# Mutating an antibody Fv against ribosomal protein eL31

The target is eL31, a protein of the large ribosomal subunit of Methanococcus maripaludis. Its binding site spans helices, strands and loops, mixing charged side chains with hydrophobic ones.

Target sequence: MEEERIYTIPLRDVTNKSPTTKRAPRAIRAIREFLKKHMKSDIVKLDNTINEKVWERSLNKIPAKVRVKVVKEGDVVKATLVE

Starting Fv: VH: QVQLPESGPRLVKPSETLSLTCSVSGESISSSGRDWTWIRQHPGKGLEWIGNIFSKTTTFYSPSLKTRLTISIDTSKNQFYLRLNSATAADTAVYYCARSDVVPIGGTRFEMGLDVWGQGTTVTVSS VL: DIVMTQSPLSLPVTPGEPASISCRSSQSLLDSKGKSLLDWYLQKPGQSPQLLIYLASNRLSGVPDRFSGSGSGTYFTLKISRVEAEDVGVYYCMQDFIYPYTFGQGTKVEIK

Computed backbone of the complex, before any changes:
């Protein structure tokens, strides 16, 4: 059964808690963990549109939030950027 | 046991649409959590991931092809499809379909790469 | 896109000898559960690719134990402890961490 949701995922904690050189990698990790928790899944796959948005400026200058469309089928969650 | 034979025309003229079918046998294409994937390989070259379909409406495409590419699924026929519009000689390749599975490791579930592949079908784009 | 770089691209081997292939990714493939989303495939001459190793180090059922994968994050190695004639072909790494999934260029292993 297919389940679809849209989330706005705040990334301020990543910015506030991370050294500048680690922010972009940790933002990607935070997005995955957010979706694992809220969609109750161990398997989250992100489209490169999300990756491109997080790395758009540099690993030091991440967006304050990202908006994603999420589809869950079975145990697997797939997410793409919504802007 | 699971088999993924590819089929479709071997010769496609430039500017026409390249259309392929992957027929799934040995399991239902509606099996939850599986990616149904297209891969291609140009003559004498390496493997290129083209895209997949995760659900009836959710697809992921290689950026280089996404403006021309459609991947779709027909659960009643247990098939998924590749359409590549405006074909050129650069689309000449062997096309593979493949799927992934999910495995439990230590109480956590992980995706297991592309564990079943079709035999491949050669498509030539030529006048 | 994540770029996958394999080395060497050509690997002539003597049967019975070990072989080693490396794969590097342009960004970390490490998941929060400590697994790296990196797979290894072998394409034997005239055949479809076949999965050997998933999650960097897990051997698919039926793959001989002479094949082993190691590494984490951005650097990965596939080793064959004693190469046999049936091991010839092209080896590919692939990341399934972020779409689009991407392959390395391939490493051609052949008997010299």

All structures and outcomes here are computed, and none is measured. Binder residues carry H: or L: for the heavy or light chain, while target residues have no prefix. Numbering is sequential along each chain. Each variant is built on and compared with the working design, the best so far.

## L:S32I/L:L37F

With L:S32I/L:L37F, predicted binding holds steady. L:Ile32 still touches Glu33 but lacks the serine's hydrogen bonds to Glu33 and Lys36. L:Phe37 rests against Lys45, which the leucine only grazed. Losses and gains may cancel, and neither mutation is kept.

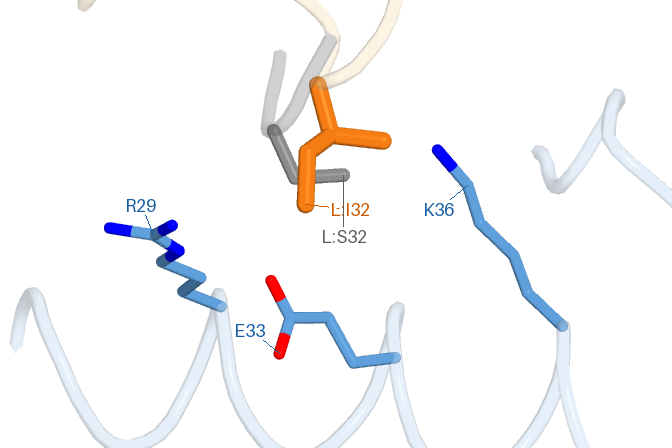
L:S32I beside Arg29, Glu33 and Lys36, with the old side chain gray, the new one orange and target residues blue. The close-ups each come from a single predicted structure, whose polar contacts are dashed; only those that persist from model to model count as bonds in the text.

## H:E111N/L:K33N/L:F97Y

If H:E111N/L:K33N/L:F97Y is introduced, binding is expected to improve greatly. H:Asn111 stays against Lys45 without the glutamate's salt bridge, and L:Asn33 remains peripheral. L:Tyr97 preserves the packing and backbone hydrogen bond with Arg32 and also reaches Ile28, while L:Asp31 gains a salt bridge to Arg32.

Fuller engagement of this helix may explain the gain, though no single mutation can be credited. All three enter the working design.

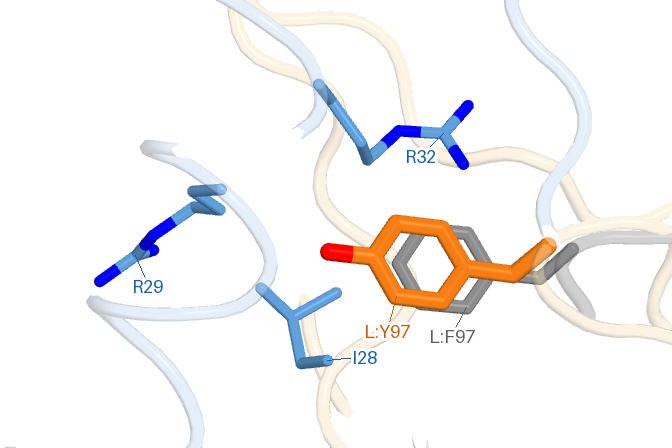
L:F97Y with Ile28, Arg29 and Arg32.

## L:D31W

The L:D31W change badly hurts predicted binding. The CDR-L1 aspartate pairs with both Arg32 and Lys36, and a bulky, neutral tryptophan can replace neither salt bridge. That is the likely cause, though the variant cannot be placed reliably on the target.

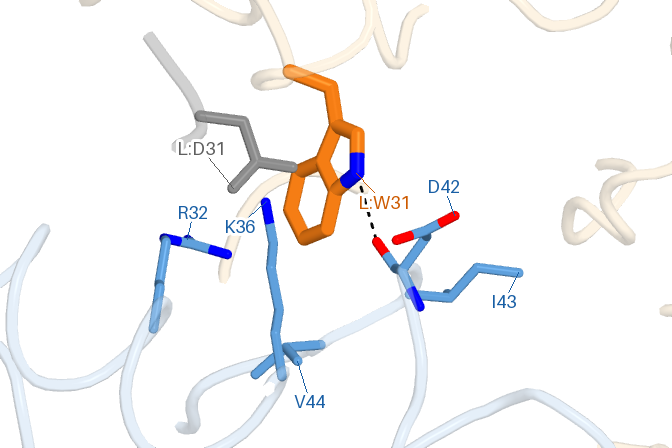
L:D31W with Arg32, Lys36 and Asp42.

## H:R109Y

With H:R109Y, modelled binding deteriorates. The CDR-H3 arginine lies against Asp75 and forms a salt bridge with it. Tyrosine keeps the backbone hydrogen bond to Asp42 and touches Ile43, but leaves Asp75 altogether. Its rigid ring may fit this spot poorly.

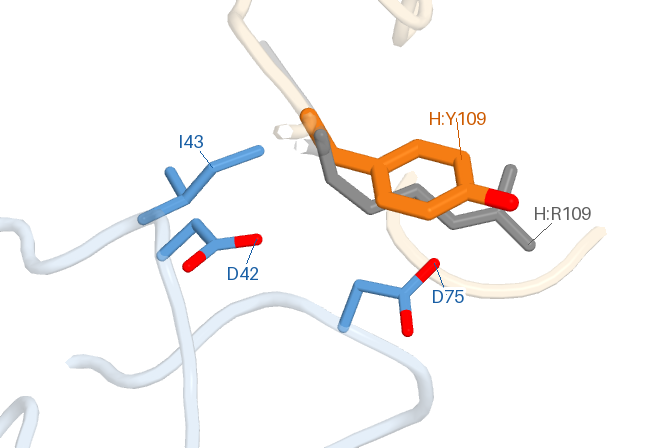
H:R109Y with Asp42, Ile43 and Asp75.

## H:F54P

Introducing H:F54P is predicted to weaken binding sharply. In CDR-H2, the phenylalanine covers Val71, Glu73, Val76 and Lys78, whereas proline yields no dependable model of the complex. Proline removes the broad aromatic surface and may also distort the loop.

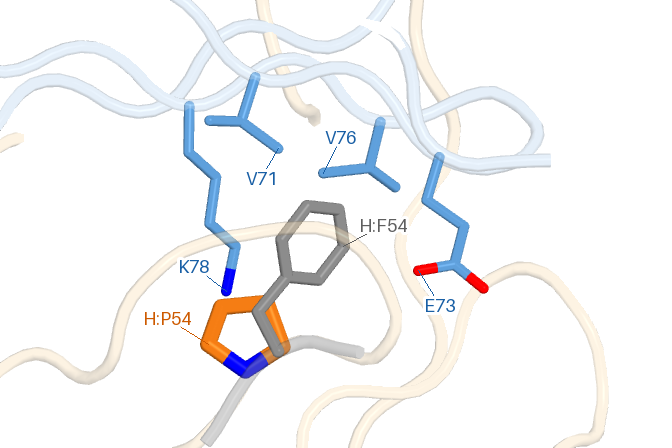
H:F54P, laid onto the earlier design's pose, with Val71, Glu73, Val76 and Lys78.

## L:I98H

The L:I98H change hurts computed binding. This CDR-L3 isoleucine fits against Leu46, Asn48 and Asn51, but histidine retains only Asn51, and L:Gln27 loses its hydrogen bond to that residue. A flat, polar ring seems a poor substitute for a branched hydrocarbon here.

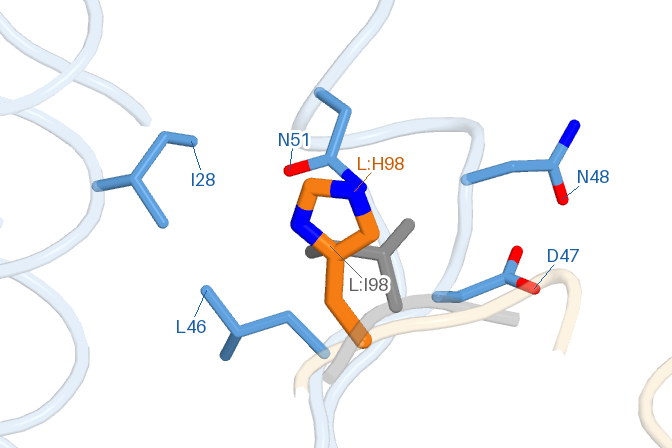
L:I98H with Leu46, Asn48 and Asn51.

## H:T57G/H:T108R

With H:T57G/H:T108R, predicted binding improves. H:Arg108 adds a salt bridge to Asp42, which threonine merely rested against. H:Gly57 makes no lasting contact, but its neighbors H:Ser55 and H:Lys56 gain hydrogen bonds to Glu73, perhaps because glycine lets the loop adjust.

Lys78 loses a salt bridge with H:Asp35 and a hydrogen bond with L:Tyr99. Either mutation could supply the net gain, and both are carried forward.

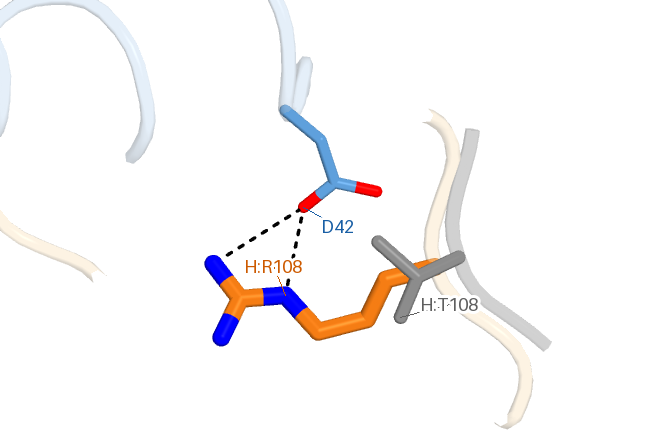
H:T108R with Asp42.

## L:L37D

If L:L37D is introduced, binding is expected to weaken. Aspartate forms a salt bridge with Arg32, which leucine hardly reached, but L:Leu30 loses contact with Arg29. The contacts do not clearly explain the result, although a second acid may add little when L:Asp31 already pairs with Arg32.

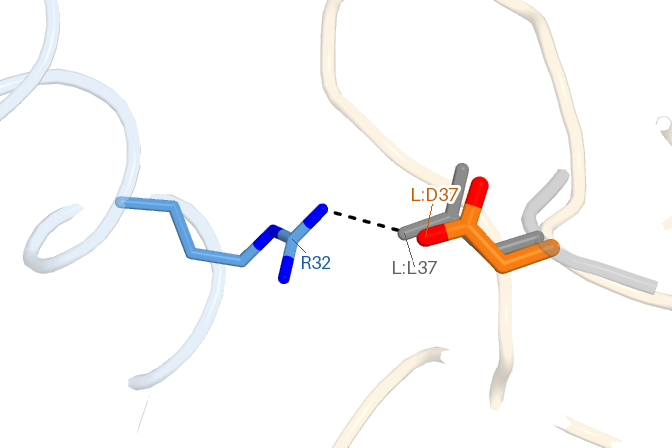
L:L37D with Arg32.

## H:S55R/L:S32Y

The H:S55R/L:S32Y pair hurts predicted binding. H:Arg55 keeps the backbone hydrogen bond to Glu73 but loses the side-chain one. L:Tyr32 leans on Glu33 and Lys36 without serine's hydrogen bonds. Those bonds were also lost in the neutral L:S32I/L:L37F variant, so tyrosine's bulk or the heavy-chain mutation may matter more.

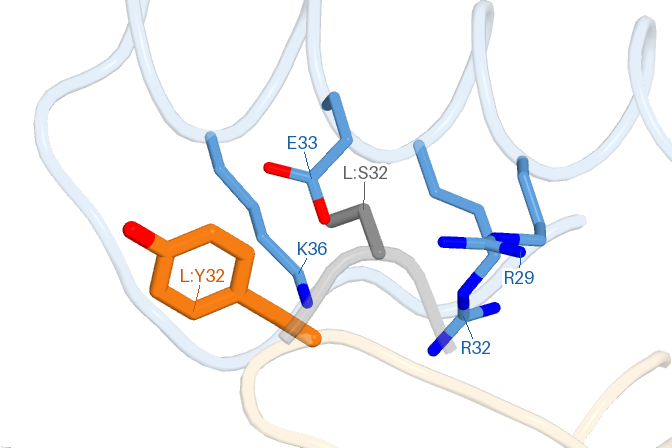
L:S32Y with Arg29, Arg32, Glu33 and Lys36.

## H:R109L/L:Y97E

With H:R109L/L:Y97E, modelled binding deteriorates steeply, and no reliable bound structure emerges. Leucine cannot form arginine's salt bridge to Asp75, and glutamate puts a charge where an aromatic ring covered Ile28 and Arg32. This variant alone cannot separate the two effects.

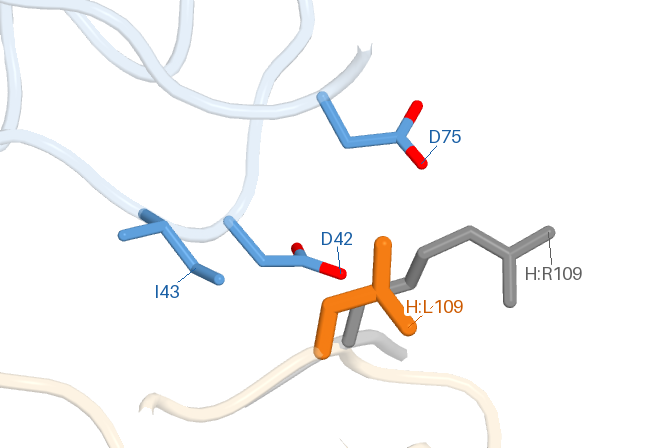
H:R109L with Asp42, Ile43 and Asp75.

## H:F54N

Introducing H:F54N is expected to weaken binding greatly. The ring that lay on Val76 and Lys78 gives way to a small polar amide, and the binder's placement becomes uncertain. Since both asparagine and proline fare badly, lost hydrophobic packing is the likeliest shared cause.

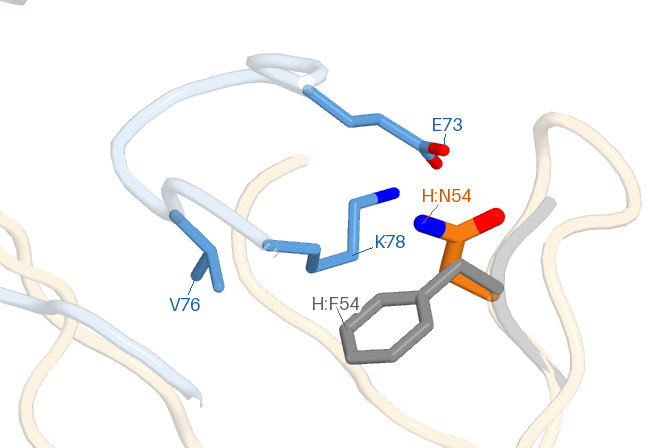
H:F54N, laid onto the earlier design's pose, with Glu73, Val76 and Lys78.

## H:S32F/L:I98A

The H:S32F/L:I98A pair severely hurts predicted binding. Alanine removes most of the side chain that met Leu46 and Asn51, while phenylalanine adds bulk where H:Ser32 just brushed Gly74 and Asp75. Without a trustworthy structure, either a cavity or crowding could be responsible.

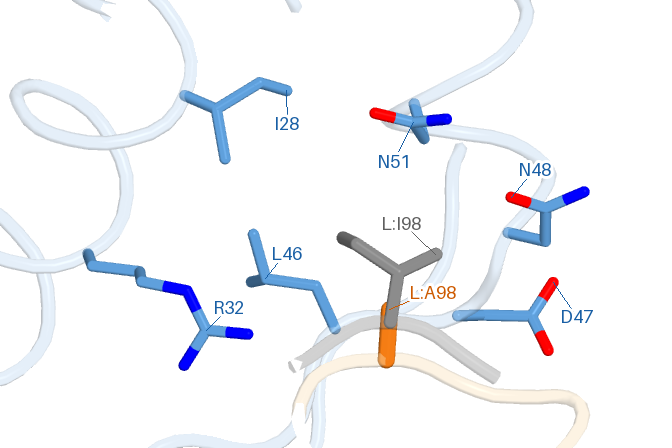
L:I98A with Ile28, Leu46, Asn48 and Asn51.

## H:F60D/H:R109G/H:F110G

With H:F60D/H:R109G/H:F110G, computed binding falls far below that of the working design, and the bound arrangement is unresolved. Previously, H:Phe60 lay across Asp47, Lys78 and Thr80, H:Arg109 paired with Asp75, and H:Phe110 skimmed Ile43. Lost packing, repulsion from Asp47 and a floppier CDR-H3 could all contribute.

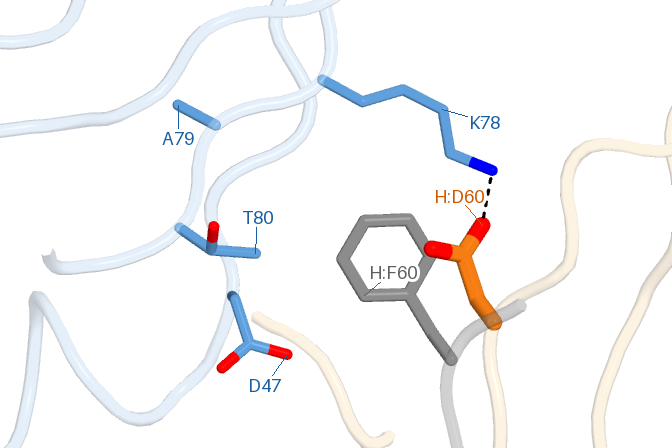
H:F60D with Asp47, Lys78 and Thr80.

## H:S55I/L:Y97L/L:Y99F

If H:S55I/L:Y97L/L:Y99F is introduced, binding is predicted to weaken greatly. All three positions keep their backbone hydrogen bonds, but each sheds a contact. H:Ile55 lacks the hydroxyl that bonded to Glu73, L:Leu97 no longer reaches Ile28, and L:Phe99 leaves Asp47. These losses may add up, suggesting that backbone bonds alone are not enough.

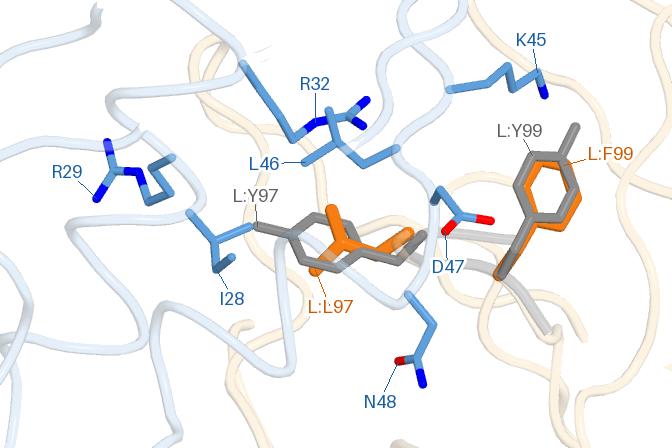
L:Y99F and L:Y97L with Ile28, Arg32, Lys45 and Asp47.

## H:R109L

On its own, H:R109L helps predicted binding and joins the working design. Leucine gives up the salt bridge but still touches Asp75, keeps the backbone hydrogen bond to Asp42 and adds packing against Ile43. Elsewhere, H:Thr58 gains a hydrogen bond to Lys78.

Unlike tyrosine, leucine meets both Ile43 and Asp75, so fit seems to matter more than charge. The result also points to L:Y97E as the damaging half of the earlier pair.

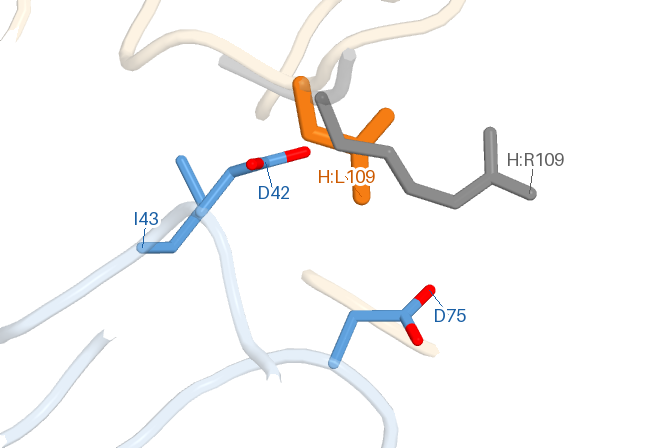
H:R109L with Asp42, Ile43 and Asp75.

## L:I98R

With L:I98R, modelled binding deteriorates sharply, leaving no convincing placement on the target. A long, charged side chain probably cannot occupy isoleucine's space by Leu46 and Asn51. This agrees with the histidine variant in suggesting a compact hydrophobic site.

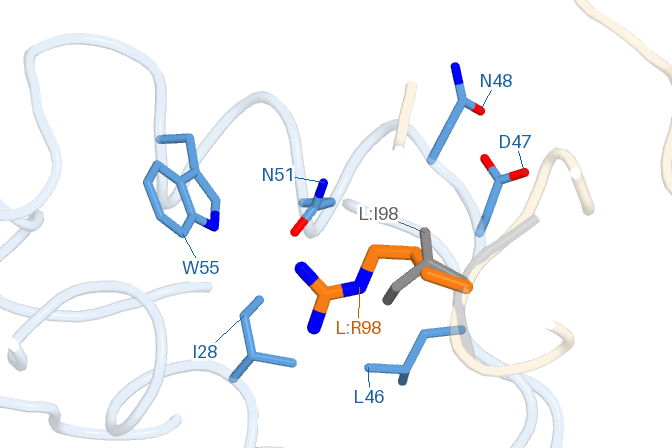
L:I98R, laid onto the earlier design's pose, with Leu46, Asn51 and Trp55.

## L:S32R/L:Y99N

The L:S32R/L:Y99N pair strongly hurts predicted binding. L:Arg32 trades serine's hydrogen bonds for a salt bridge to Glu33, but brings its positive charge close to Lys36. L:Asn99 gains a hydrogen bond to Asp47 while losing tyrosine's packing against Lys45 and its backbone bond to Asn48.

Hydrogen bonds from H:Thr58, H:Asn111 and L:Gln27 also disappear. New contacts from H:Asp35 and H:Phe60 to Lys45 apparently cannot compensate.

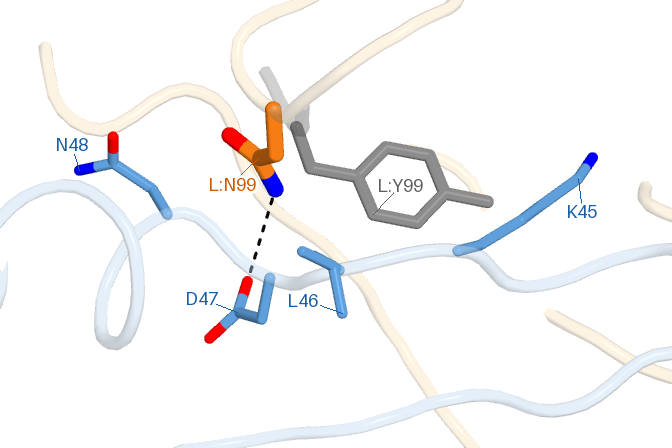
L:Y99N with Lys45, Leu46, Asp47 and Asn48.

## The resulting design

The best design overall carries H:T57G/H:T108R/H:R109L/H:E111N and L:K33N/L:F97Y. It is predicted to bind far better than the starting Fv, and its interface is modelled with confidence.

Final Fv: VH: QVQLPESGPRLVKPSETLSLTCSVSGESISSSGRDWTWIRQHPGKGLEWIGNIFSKGTTFYSPSLKTRLTISIDTSKNQFYLRLNSATAADTAVYYCARSDVVPIGGRLFNMGLDVWGQGTTVTVSS VL: DIVMTQSPLSLPVTPGEPASISCRSSQSLLDSNGKSLLDWYLQKPGQSPQLLIYLASNRLSGVPDRFSGSGSGTYFTLKISRVEAEDVGVYYCMQDYIYPYTFGQGTKVEIK

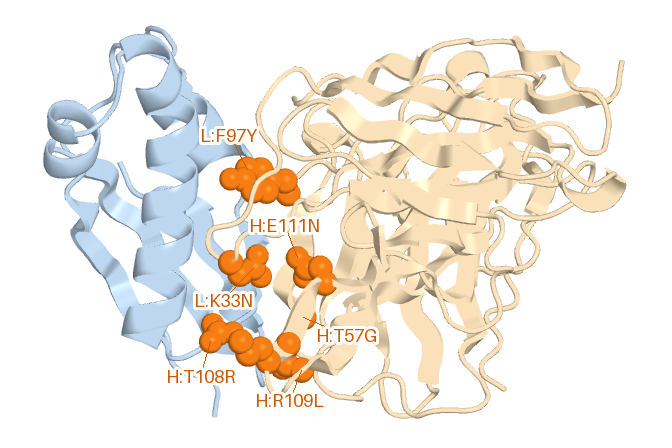
The whole final complex, with the target pale blue, the binder pale orange and side chains that differ from the start as orange spheres.

## What eL31 wants from a binder

In the light chain, the predictions favor a hydrophobic residue flanked by aromatics in CDR-L3. L:Tyr97 covers Ile28 and Arg32, L:Ile98 fits against Leu46 and Asn51, and L:Tyr99 meets Lys45 and Asp47 while pairing with the backbone of Leu46 and Asn48. They also favor an acid, L:Asp31, bridging Arg32 and Lys36.

In the heavy chain, they favor aromatic H:Phe54 over Val76 and Lys78, and aliphatic H:Leu109 against Ile43 and Asp75. Support for positive H:Arg108 by Asp42, neutral H:Asn111 by Lys45, aromatic H:Phe60, and small H:Ser55 and H:Gly57 comes only from combined mutations.

The changes to avoid are those that strip away aromatic packing, put a polar or charged residue in place of L:Ile98, or put an acid in place of L:Tyr97. Although the site is rich in charges, a new salt bridge does not guarantee better predicted binding, and a well-fitting neutral side chain can be worth more.